The target is a thioredoxin-dependent peroxiredoxin from Devosia.

Target sequence: MTQLKIGDIAPDFTLPRDDGSTVTLSALRGQPVVIFFYPEDDSGGCTDENREFSELAADFANRDAALIGISPDDLDKHRKFRAKYGLTVPLVADPEHKAIAGFGLWQLKKLYGREFMGLVRTSFIIGADGRVAAIVRATRIKGHAAKMLEALDGVLSGGAGKARKGGSR

Starting nanobody, numbered sequentially along the chain: QVQLVESGGGLVRPGGSLRLSCAASGSISSFNGMGWYRQAPGKQRELVARITSSGRTNYADSVKGRFTISRDNAKNAVYLQMNSLKPEDTAVYYCNAVSLAPGLRTYWGQGTQVTVSS

Predicted complex (target, then binder):
């Protein structure tokens, strides 16, 4: 499976979101884009994740970063999810797995000894130039939104050259 | 409901200048970013310049040093000063505005033609 790497141009997409409009990644150039991919609306962990991102939405906006959530759920499920929990993060519907597969996140998974295809929970920062600036696997849900805000600050502090990204600490 | 209207396009000789204006029907102070994209025949739409509400700017490499973006919140307008124009700058120029919170919203103008030709 081909994985995106830091520096790669992120695959473009145009997908519907919960308010009836569309999101096109290439139309968000000139500012960072934070994308969190999650498997399913209204599941315990994914609900907590979406709440935590919603709580920090103003902090991402203060850094001029767009913030979006993407899952395989359809628009109707996204609208119900937003209404049920008062979410403020844009929810992008990807039932055909266009962005999910393009970002390399539709993979074979195991649960209770059974194998099935599913989404690997991963978050990305796409730089103002459309290139992948950070990739963060969401192994723990609690605190993941704050971790992404810290990652964004790291990307922004390195914006002048990028030559030292990941250097000595 | 926000409408964006571009003006100032036209035909200009290489080395010339144009100033594009984008007027918004609502207050632009509510947008986190406003800017200009362009699309040449047979090419994808690309960012030209963006300015945030805090005044931070971002330019495509191909226009740095030649183009300057500015915003005037009192007039609800964003401007693109284009100097030292080249034939490669020929495109339809689109005004774009983005509100990042609450929720992401984007708006586009209808476009204005810029043609750089001798």
């Amino acid at each position: 499976m081909t994985q995106l790497k830091i520096g790669d141009i992120a695959p473009d997409f145009t997908l519907p979101r919960d308010d009836g409009s569309t999101v096109t990644l290439s139309a968000l150039r000139g500012q960072p884009v934070v994308i969190f991919f999650y498997p399913e609306d209204d599941s315990g962990g994914c609900t907590d994740e979406n709440r935590e991102f919603s709580e920090l939405a103003a902090d991402f906006a203060n850094r001029d970063a767009a913030l979006i959530g993407i899952s395989p759920d359809d628009l109707d499920k996204h609208r119900k999810f937003r209404a049920k929990y008062g979410l403020t993060v844009p929810l992008v519907a990807d039932p055909e797995h266009k962005a999910i597969a393009g970002f390399g996140l539709w993979q074979l998974k195991k649960l209770y000894g059974r194998e099935f295809m599913g989404l690997v929970r991963t978050s990305f920062i796409i730089g103002a130039d459309g290139r992948v600036a950070a990739i963060v696997r969401a192994t723990r849900i609690k605190g993941h939104a704050a971790k992404m805000l810290e990652a964004l600050d790291g990307v922004l502090s390195g914006g002048a050259g990028k030559a030292r990204k990941g250097g000595s600490r | 409901q926000v409408q964006l209207v571009e003006s100032g396009g036209g035909l200009v000789r290489p080395g010339g200048s144009l100033r594009l204006s984008c007027a918004a029907s609502g207050s632009i102070s509510s947008f986190n970013g406003m800017g200009w994209y362009r699309q040449a025949p047979g090419k994808q739409r690309e960012l030209v310049a963006r300015i945030t509400s805090s005044g931070r700017t971002n330019y495509a490499d191909s226009v740095k040093g030649r183009f300057t973006i500015s915003r005037d919140n009192a007039k609800n307008a964003v401007y693109l000063q284009m100097n030292s124009l080249k034939p490669e700058d020929t495109a339809v120029y689109y005004c774009n505005a983005v509100s990042l919170a609450p929720g992401l919203r984007t708006y586009w103008g209808q476009g204005t033609q810029v043609t750089v030709s001798s």

All structures and binding effects here are predictions, not measurements, and may be mistaken.

## Mutant 1: Ser30 to Arg

In terms of binding the target, Ser30 to Arg is predicted to make the binder far inferior to the reference (the best design so far, here the starting nanobody). This CDR1 serine has no steady target contact, yet the mutant cannot be placed on the target with confidence. The contacts do not explain why, and Ser30 stays.

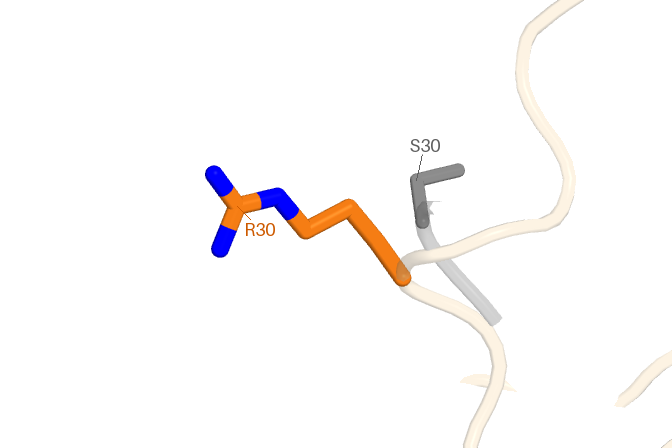
Ser30 to Arg, with the old side chain gray and the new one orange; target residues, blue in the close-ups, are too distant to appear here. Dashes in these pictures mark polar contacts in a single prediction; the discussion ignores those that don't recur across predictions.

## Mutant 2: Asn58 to Ala

Next to the reference, the Asn58 to Ala mutant is expected to bind much worse. Asn58 in CDR2 rests against target Gly30, and with alanine no reliable pose emerges. Glycine exposes the target's backbone to close approach, and a methyl group may be too short to reach it. Asn58 is kept.

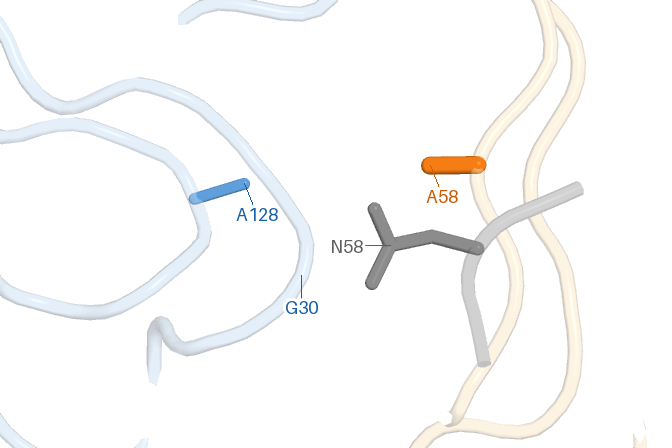
Asn58 to Ala, beside target Gly30 and Ala128.

## Mutant 3: Leu104 to Asp

Leu104 to Asp, compared with the reference, produces far looser predicted binding. This CDR3 leucine lies against target Leu28 while its backbone hydrogen bonds to target Arg17. The mutant's pose is uncertain, plausibly because a carboxylate is costly to bury on a hydrophobic patch. The mutation is dropped.

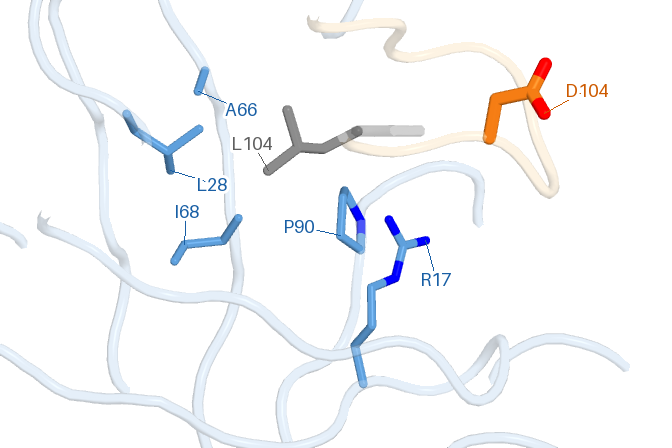
Leu104 to Asp, overlaid on the reference pose, with target Arg17, Leu28, Ala66, Ile68 and Pro90.

## Mutant 4: Arg56 to Asp and Leu104 to Tyr

With Arg56 to Asp and Leu104 to Tyr together, computed affinity is far lower than the reference's, and no dependable pose is found. In CDR2, aspartate replaces a salt bridge to target Asp64 with a like charge, while tyrosine may be too bulky for the leucine's place beside target Leu28. Either could be responsible, and neither is kept.

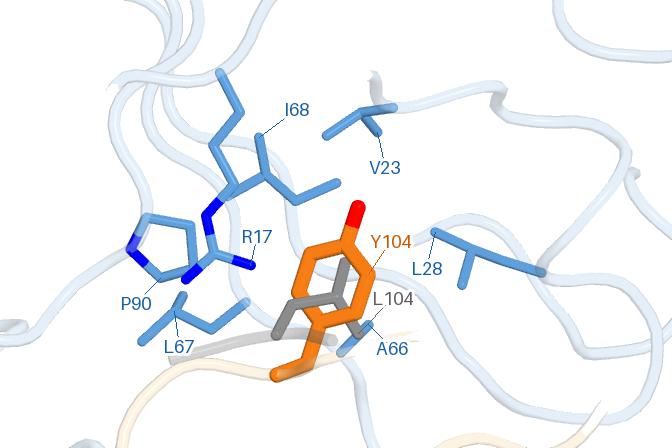
Leu104 to Tyr, among target residues including Arg17, Leu28, Ile68 and Pro90.

## Mutant 5: Arg50 to Leu

With Arg50 to Leu, the binder is predicted to hold the target much less tightly than the reference does. Arg50 in CDR2 hydrogen bonds to the backbone of target Arg29 and leans on target Gly30. A leucine side chain cannot donate that bond, which may be why the mutant has no convincing pose. Arg50 remains.

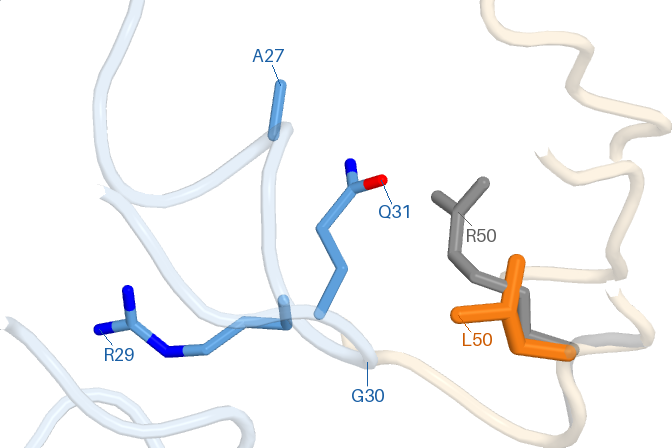
Arg50 to Leu, overlaid on the reference pose, with target Ala27, Arg29, Gly30 and Gln31.

## Mutant 6: Gly103 to Glu

For binding the target, Gly103 to Glu is predicted to make the binder far superior to the reference. The CDR3 glycine only grazes target Arg17, Thr88 and Pro90. Glutamate forms salt bridges with target Arg17 and Arg82, which apparently outweigh the like charge of nearby target Asp19.

Elsewhere, binder Asn32 gains a hydrogen bond to the backbone of target Ala61, binder Ser53 bonds to target Asp64, and binder Arg50 meets target Gln31. This mutant becomes the reference.

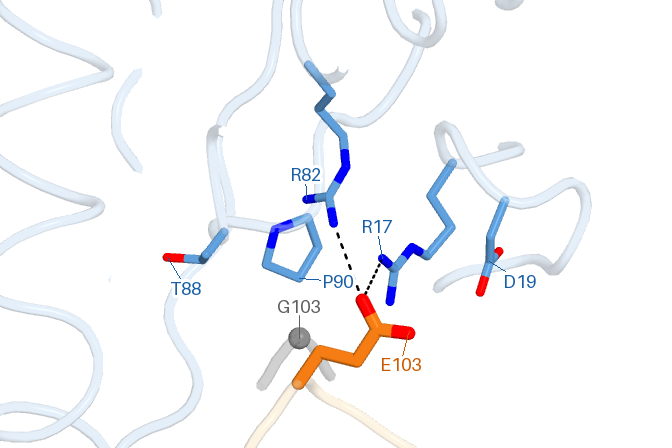
Gly103 to Glu, with target Arg17, Asp19, Arg82, Thr88 and Pro90.

## Mutant 7: Val98 to Ile

Next to the reference, the Val98 to Ile mutant binds better in the prediction. The CDR3 valine touches target Gln31, and isoleucine also reaches target Leu28, probably filling a small hydrophobic gap with its extra carbon. Framework Tyr37 gains contact with target Ser26. The mutation is carried forward, although binder Ser54 loses a hydrogen bond to target Asp64 and binder Glu103 comes near target Asp18.

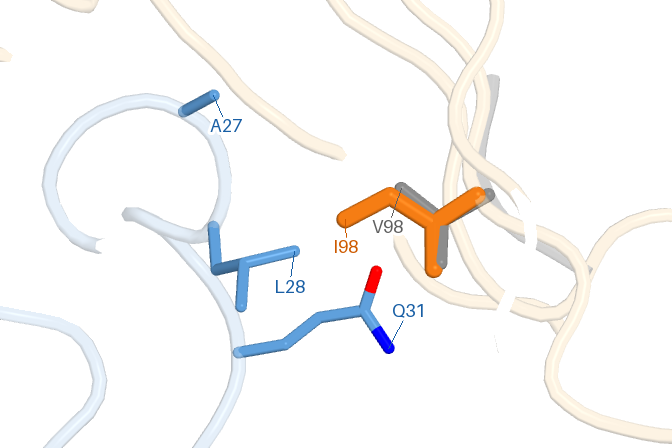
Val98 to Ile, with target Ala27, Leu28 and Gln31.

## Mutant 8: Leu104 to Trp

Leu104 to Trp produces much looser modelled binding than the reference shows. Tryptophan spreads over target Leu28, Ala66, Ile68 and Pro90, but the backbone hydrogen bond to target Arg17 disappears. Binder Tyr37 also loses its contact with target Ser26 and its bonds to the backbone of target Ser26 and Arg29.

Together with the aspartate and tyrosine mutants, this suggests that the site suits a hydrophobic side chain of moderate size. Leu104 stays.

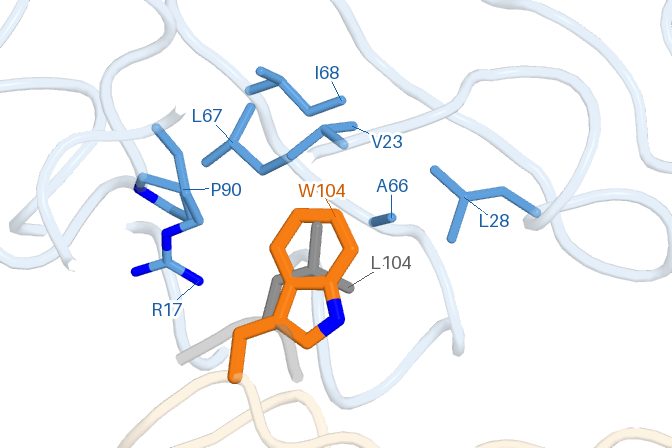
Leu104 to Trp, among target residues including Arg17, Leu28, Ala66, Ile68 and Pro90.

## Mutant 9: Arg50 to Thr and Arg56 to Glu

The expected affinity of the mutant combining Arg50 to Thr and Arg56 to Glu is far below the reference's. Arg50 bonds to the backbone of target Ala27 and Arg29 and lies along target Gly30 and Gln31, whereas threonine merely touches target Arg29. Arg56 pairs with target Asp64 and bonds to the backbone of target Arg63, whereas glutamate finds no lasting partner.

Binder Asn32, Tyr37 and Thr52 lose contacts too. The mutations' effects cannot be separated, and both arginines are retained.

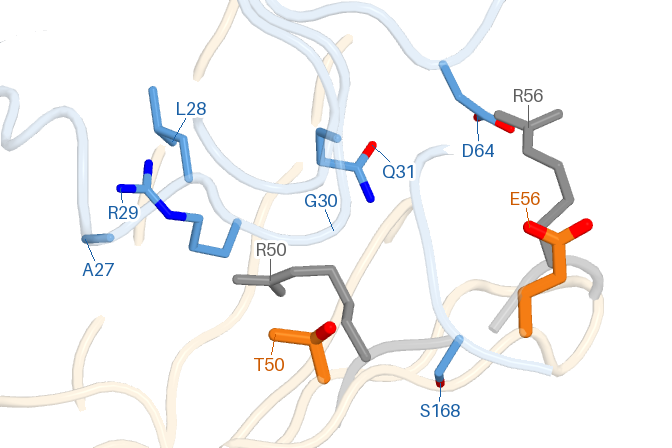
Arg50 to Thr and Arg56 to Glu, with target residues including Ala27, Arg29, Gly30, Gln31 and Asp64.

## Mutant 10: Ser53 to Arg and Thr57 to Tyr

With Ser53 to Arg and Thr57 to Tyr, both in CDR2, the binder is computed to bind more tightly than the reference. Arginine turns the serine's hydrogen bond to target Asp64 into a salt bridge. Tyrosine lies against Lys162 and Ala163 in the target's C-terminal tail, where threonine had no steady contact. Binder Ser54 also bonds to target Asp64 through both backbone and side chain.

Added charge pairing and added surface could each contribute. Both mutations enter the reference.

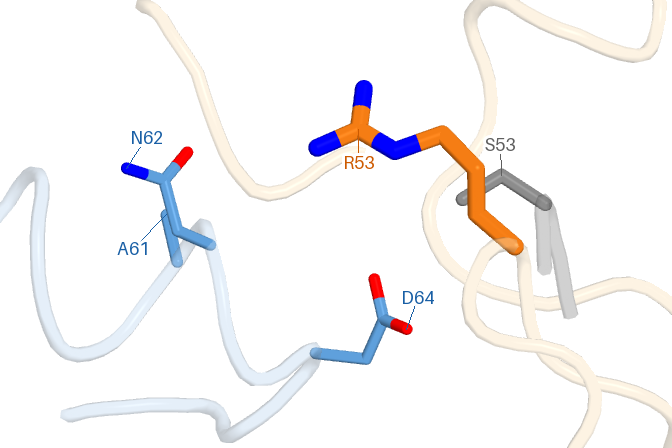
Ser53 to Arg, with target Ala61, Asn62 and Asp64.

## Mutant 11: Ser54 to Arg

As a binder of the target, the Ser54 to Arg mutant is predicted to be far inferior to the reference. Arginine keeps the backbone bond to target Asp64 and adds hydrogen bonds to target Asn62, but the serine hydroxyl's bond is gone and the pose shifts.

Binder Asn32 loses its hold on target Ala61 and Asp64, while binder Thr52 and Arg56 bond to that aspartate in the new pose. A long side chain seems to disrupt an arrangement that serine fits, so Ser54 is kept.

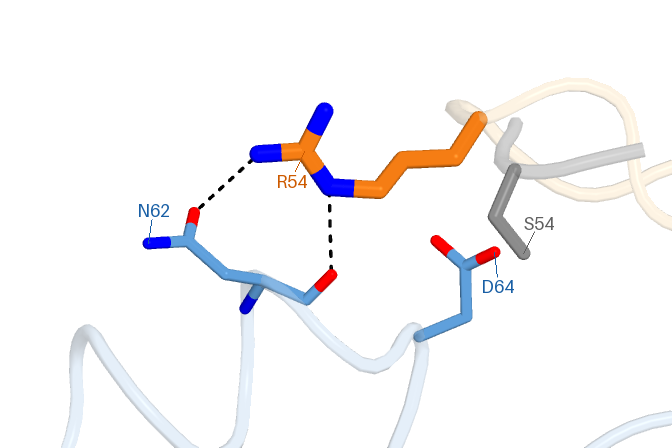
Ser54 to Arg, with target Asn62 and Asp64.

## Mutant 12: Arg56 to Leu

Next to the reference, the Arg56 to Leu mutant is expected to bind much worse. In the current reference, Arg56 lies against target Leu156 and hydrogen bonds to the backbone of target Leu156 and Ala160, where a helix gives way to the tail. Leucine yields no trustworthy pose, suggesting that hydrophobic contact cannot replace those bonds. Arg56 stays.

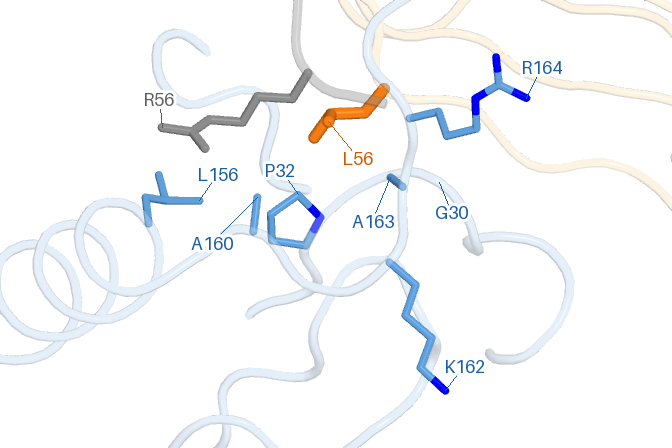
Arg56 to Leu, with target residues including Leu156, Ala160, Lys162 and Ala163.

## Mutant 13: Gly33 to Gln

Gly33 to Gln, compared with the reference, produces far looser predicted binding. This CDR1 glycine just brushes target Gln31, and the mutant cannot be confidently placed. There may be no room for glutamine, or the loop may need glycine's backbone freedom. The mutation is dropped.

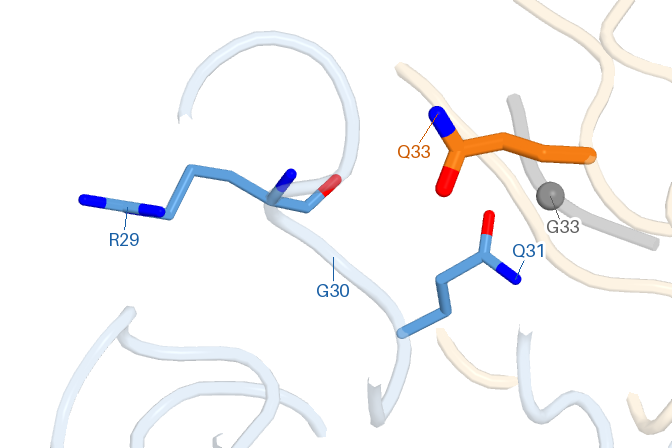
Gly33 to Gln, with target Arg29, Gly30 and Gln31.

## Mutant 14: Glu103 to Asp

The Glu103 to Asp mutant's computed affinity is lower than the reference's. Aspartate loses the salt bridges to target Arg17 and Arg82, bonding to the former through its own backbone instead, yet remains near target Asp19. The pose shifts, and binder Asn32 releases target Ala61 and Asp64. The charge is unchanged, so glutamate's extra reach probably matters. Glu103 is retained.

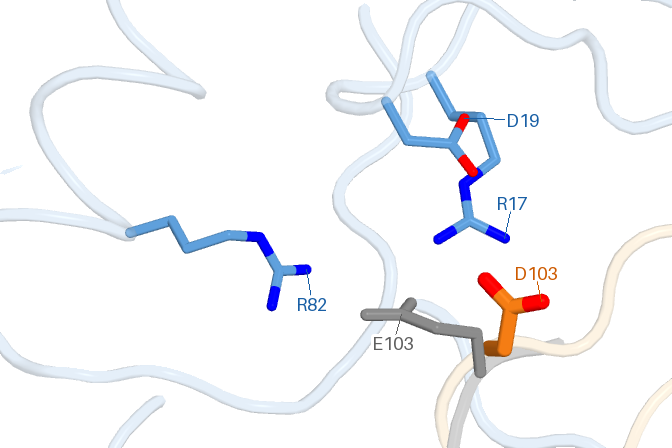
Glu103 to Asp, with target Arg17, Asp19 and Arg82.

## Mutant 15: Tyr57 to Pro

With Tyr57 to Pro, the binder is predicted to bind much less tightly than the reference. Contact with target Lys162 and Ala163 vanishes. Binder Arg53 also loses its salt bridge and Ser54 its backbone bond, both to target Asp64, and binder Arg56 no longer rests on target Leu156. Proline may distort CDR2, so the loss need not reflect the missing ring alone. Tyr57 remains.

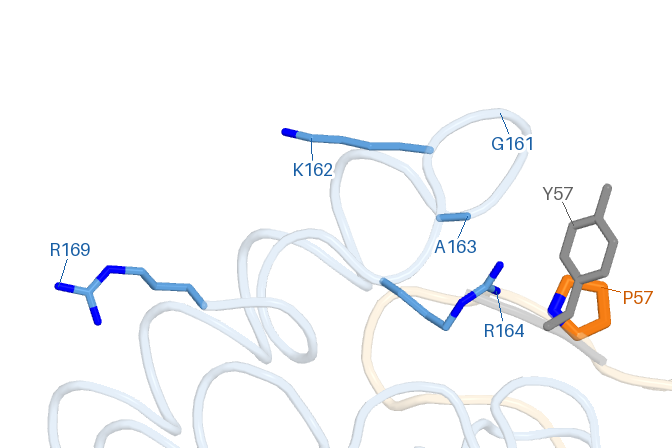
Tyr57 to Pro, with target residues including Lys162, Ala163 and Arg164.

## Mutant 16: Arg56 to Gly

In terms of binding, Arg56 to Gly is expected to leave the binder far inferior to the reference. Glycine gives up the bonds to target Leu156 and Ala160 and only skims target Arg164. The pose moves, and binder Asn32 loses its hydrogen bonds to target Ala61 and Asp64. Like the other replacements tried here, glycine lacks the long hydrogen-bond donor that seems to steady CDR2. Arg56 is kept.

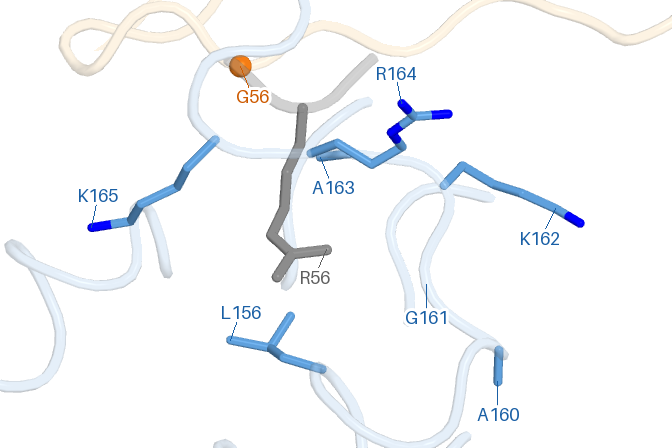
Arg56 to Gly, with target residues including Leu156, Ala160 and Arg164.

## The resulting design

The best design is mutant 10, carrying Ser53 to Arg, Thr57 to Tyr, Val98 to Ile and Gly103 to Glu. It has a confidently modelled interface and is predicted to bind far better than the starting nanobody.

Final sequence: QVQLVESGGGLVRPGGSLRLSCAASGSISSFNGMGWYRQAPGKQRELVARITRSGRYNYADSVKGRFTISRDNAKNAVYLQMNSLKPEDTAVYYCNAISLAPELRTYWGQGTQVTVSS

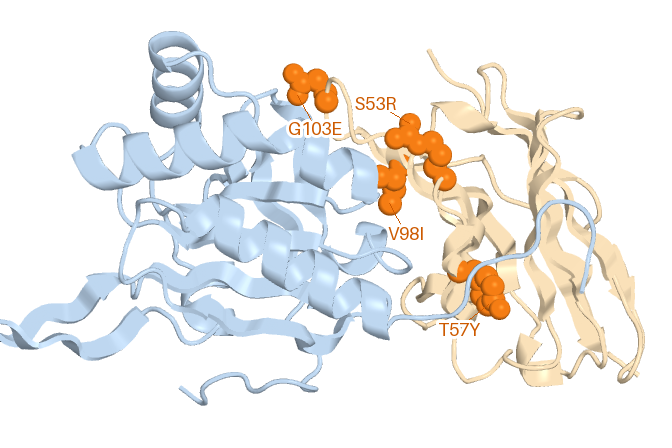
The final complex, with the target pale blue, the binder pale orange and the side chains that differ from the start as orange spheres.

## What the target wants

In CDR3, the predictions favor glutamate at binder position 103, long enough to reach target Arg17 and Arg82, and moderately sized aliphatic residues, Ile98 and Leu104, around target Leu28. Binder Leu100 covers target Ala61 and Asp64 to Ala66, and binder Arg105 pairs with target Asp19, though neither was varied.

Along target Ser26 to Gln31, they favor side chains that bond to or lie on exposed backbone: binder Arg50 and Asn58, alongside the untested framework Tyr37. Target Asp64 is best served by donors, namely binder Asn32, a small Ser54 and Arg53, the last tested only together with Tyr57. Binder Arg56 and Tyr57 extend the interface to the target's tail, although tails are often mobile and this geometry deserves caution.

The predictions disfavor replacing binder Arg50 or Arg56, shortening Asn58 or Glu103, and placing an acid or large aromatic at 104, proline at 57, glutamine at 33, or arginine at 30 or 54. Extra contacts at one position are a poor guide when they cost hydrogen bonds elsewhere.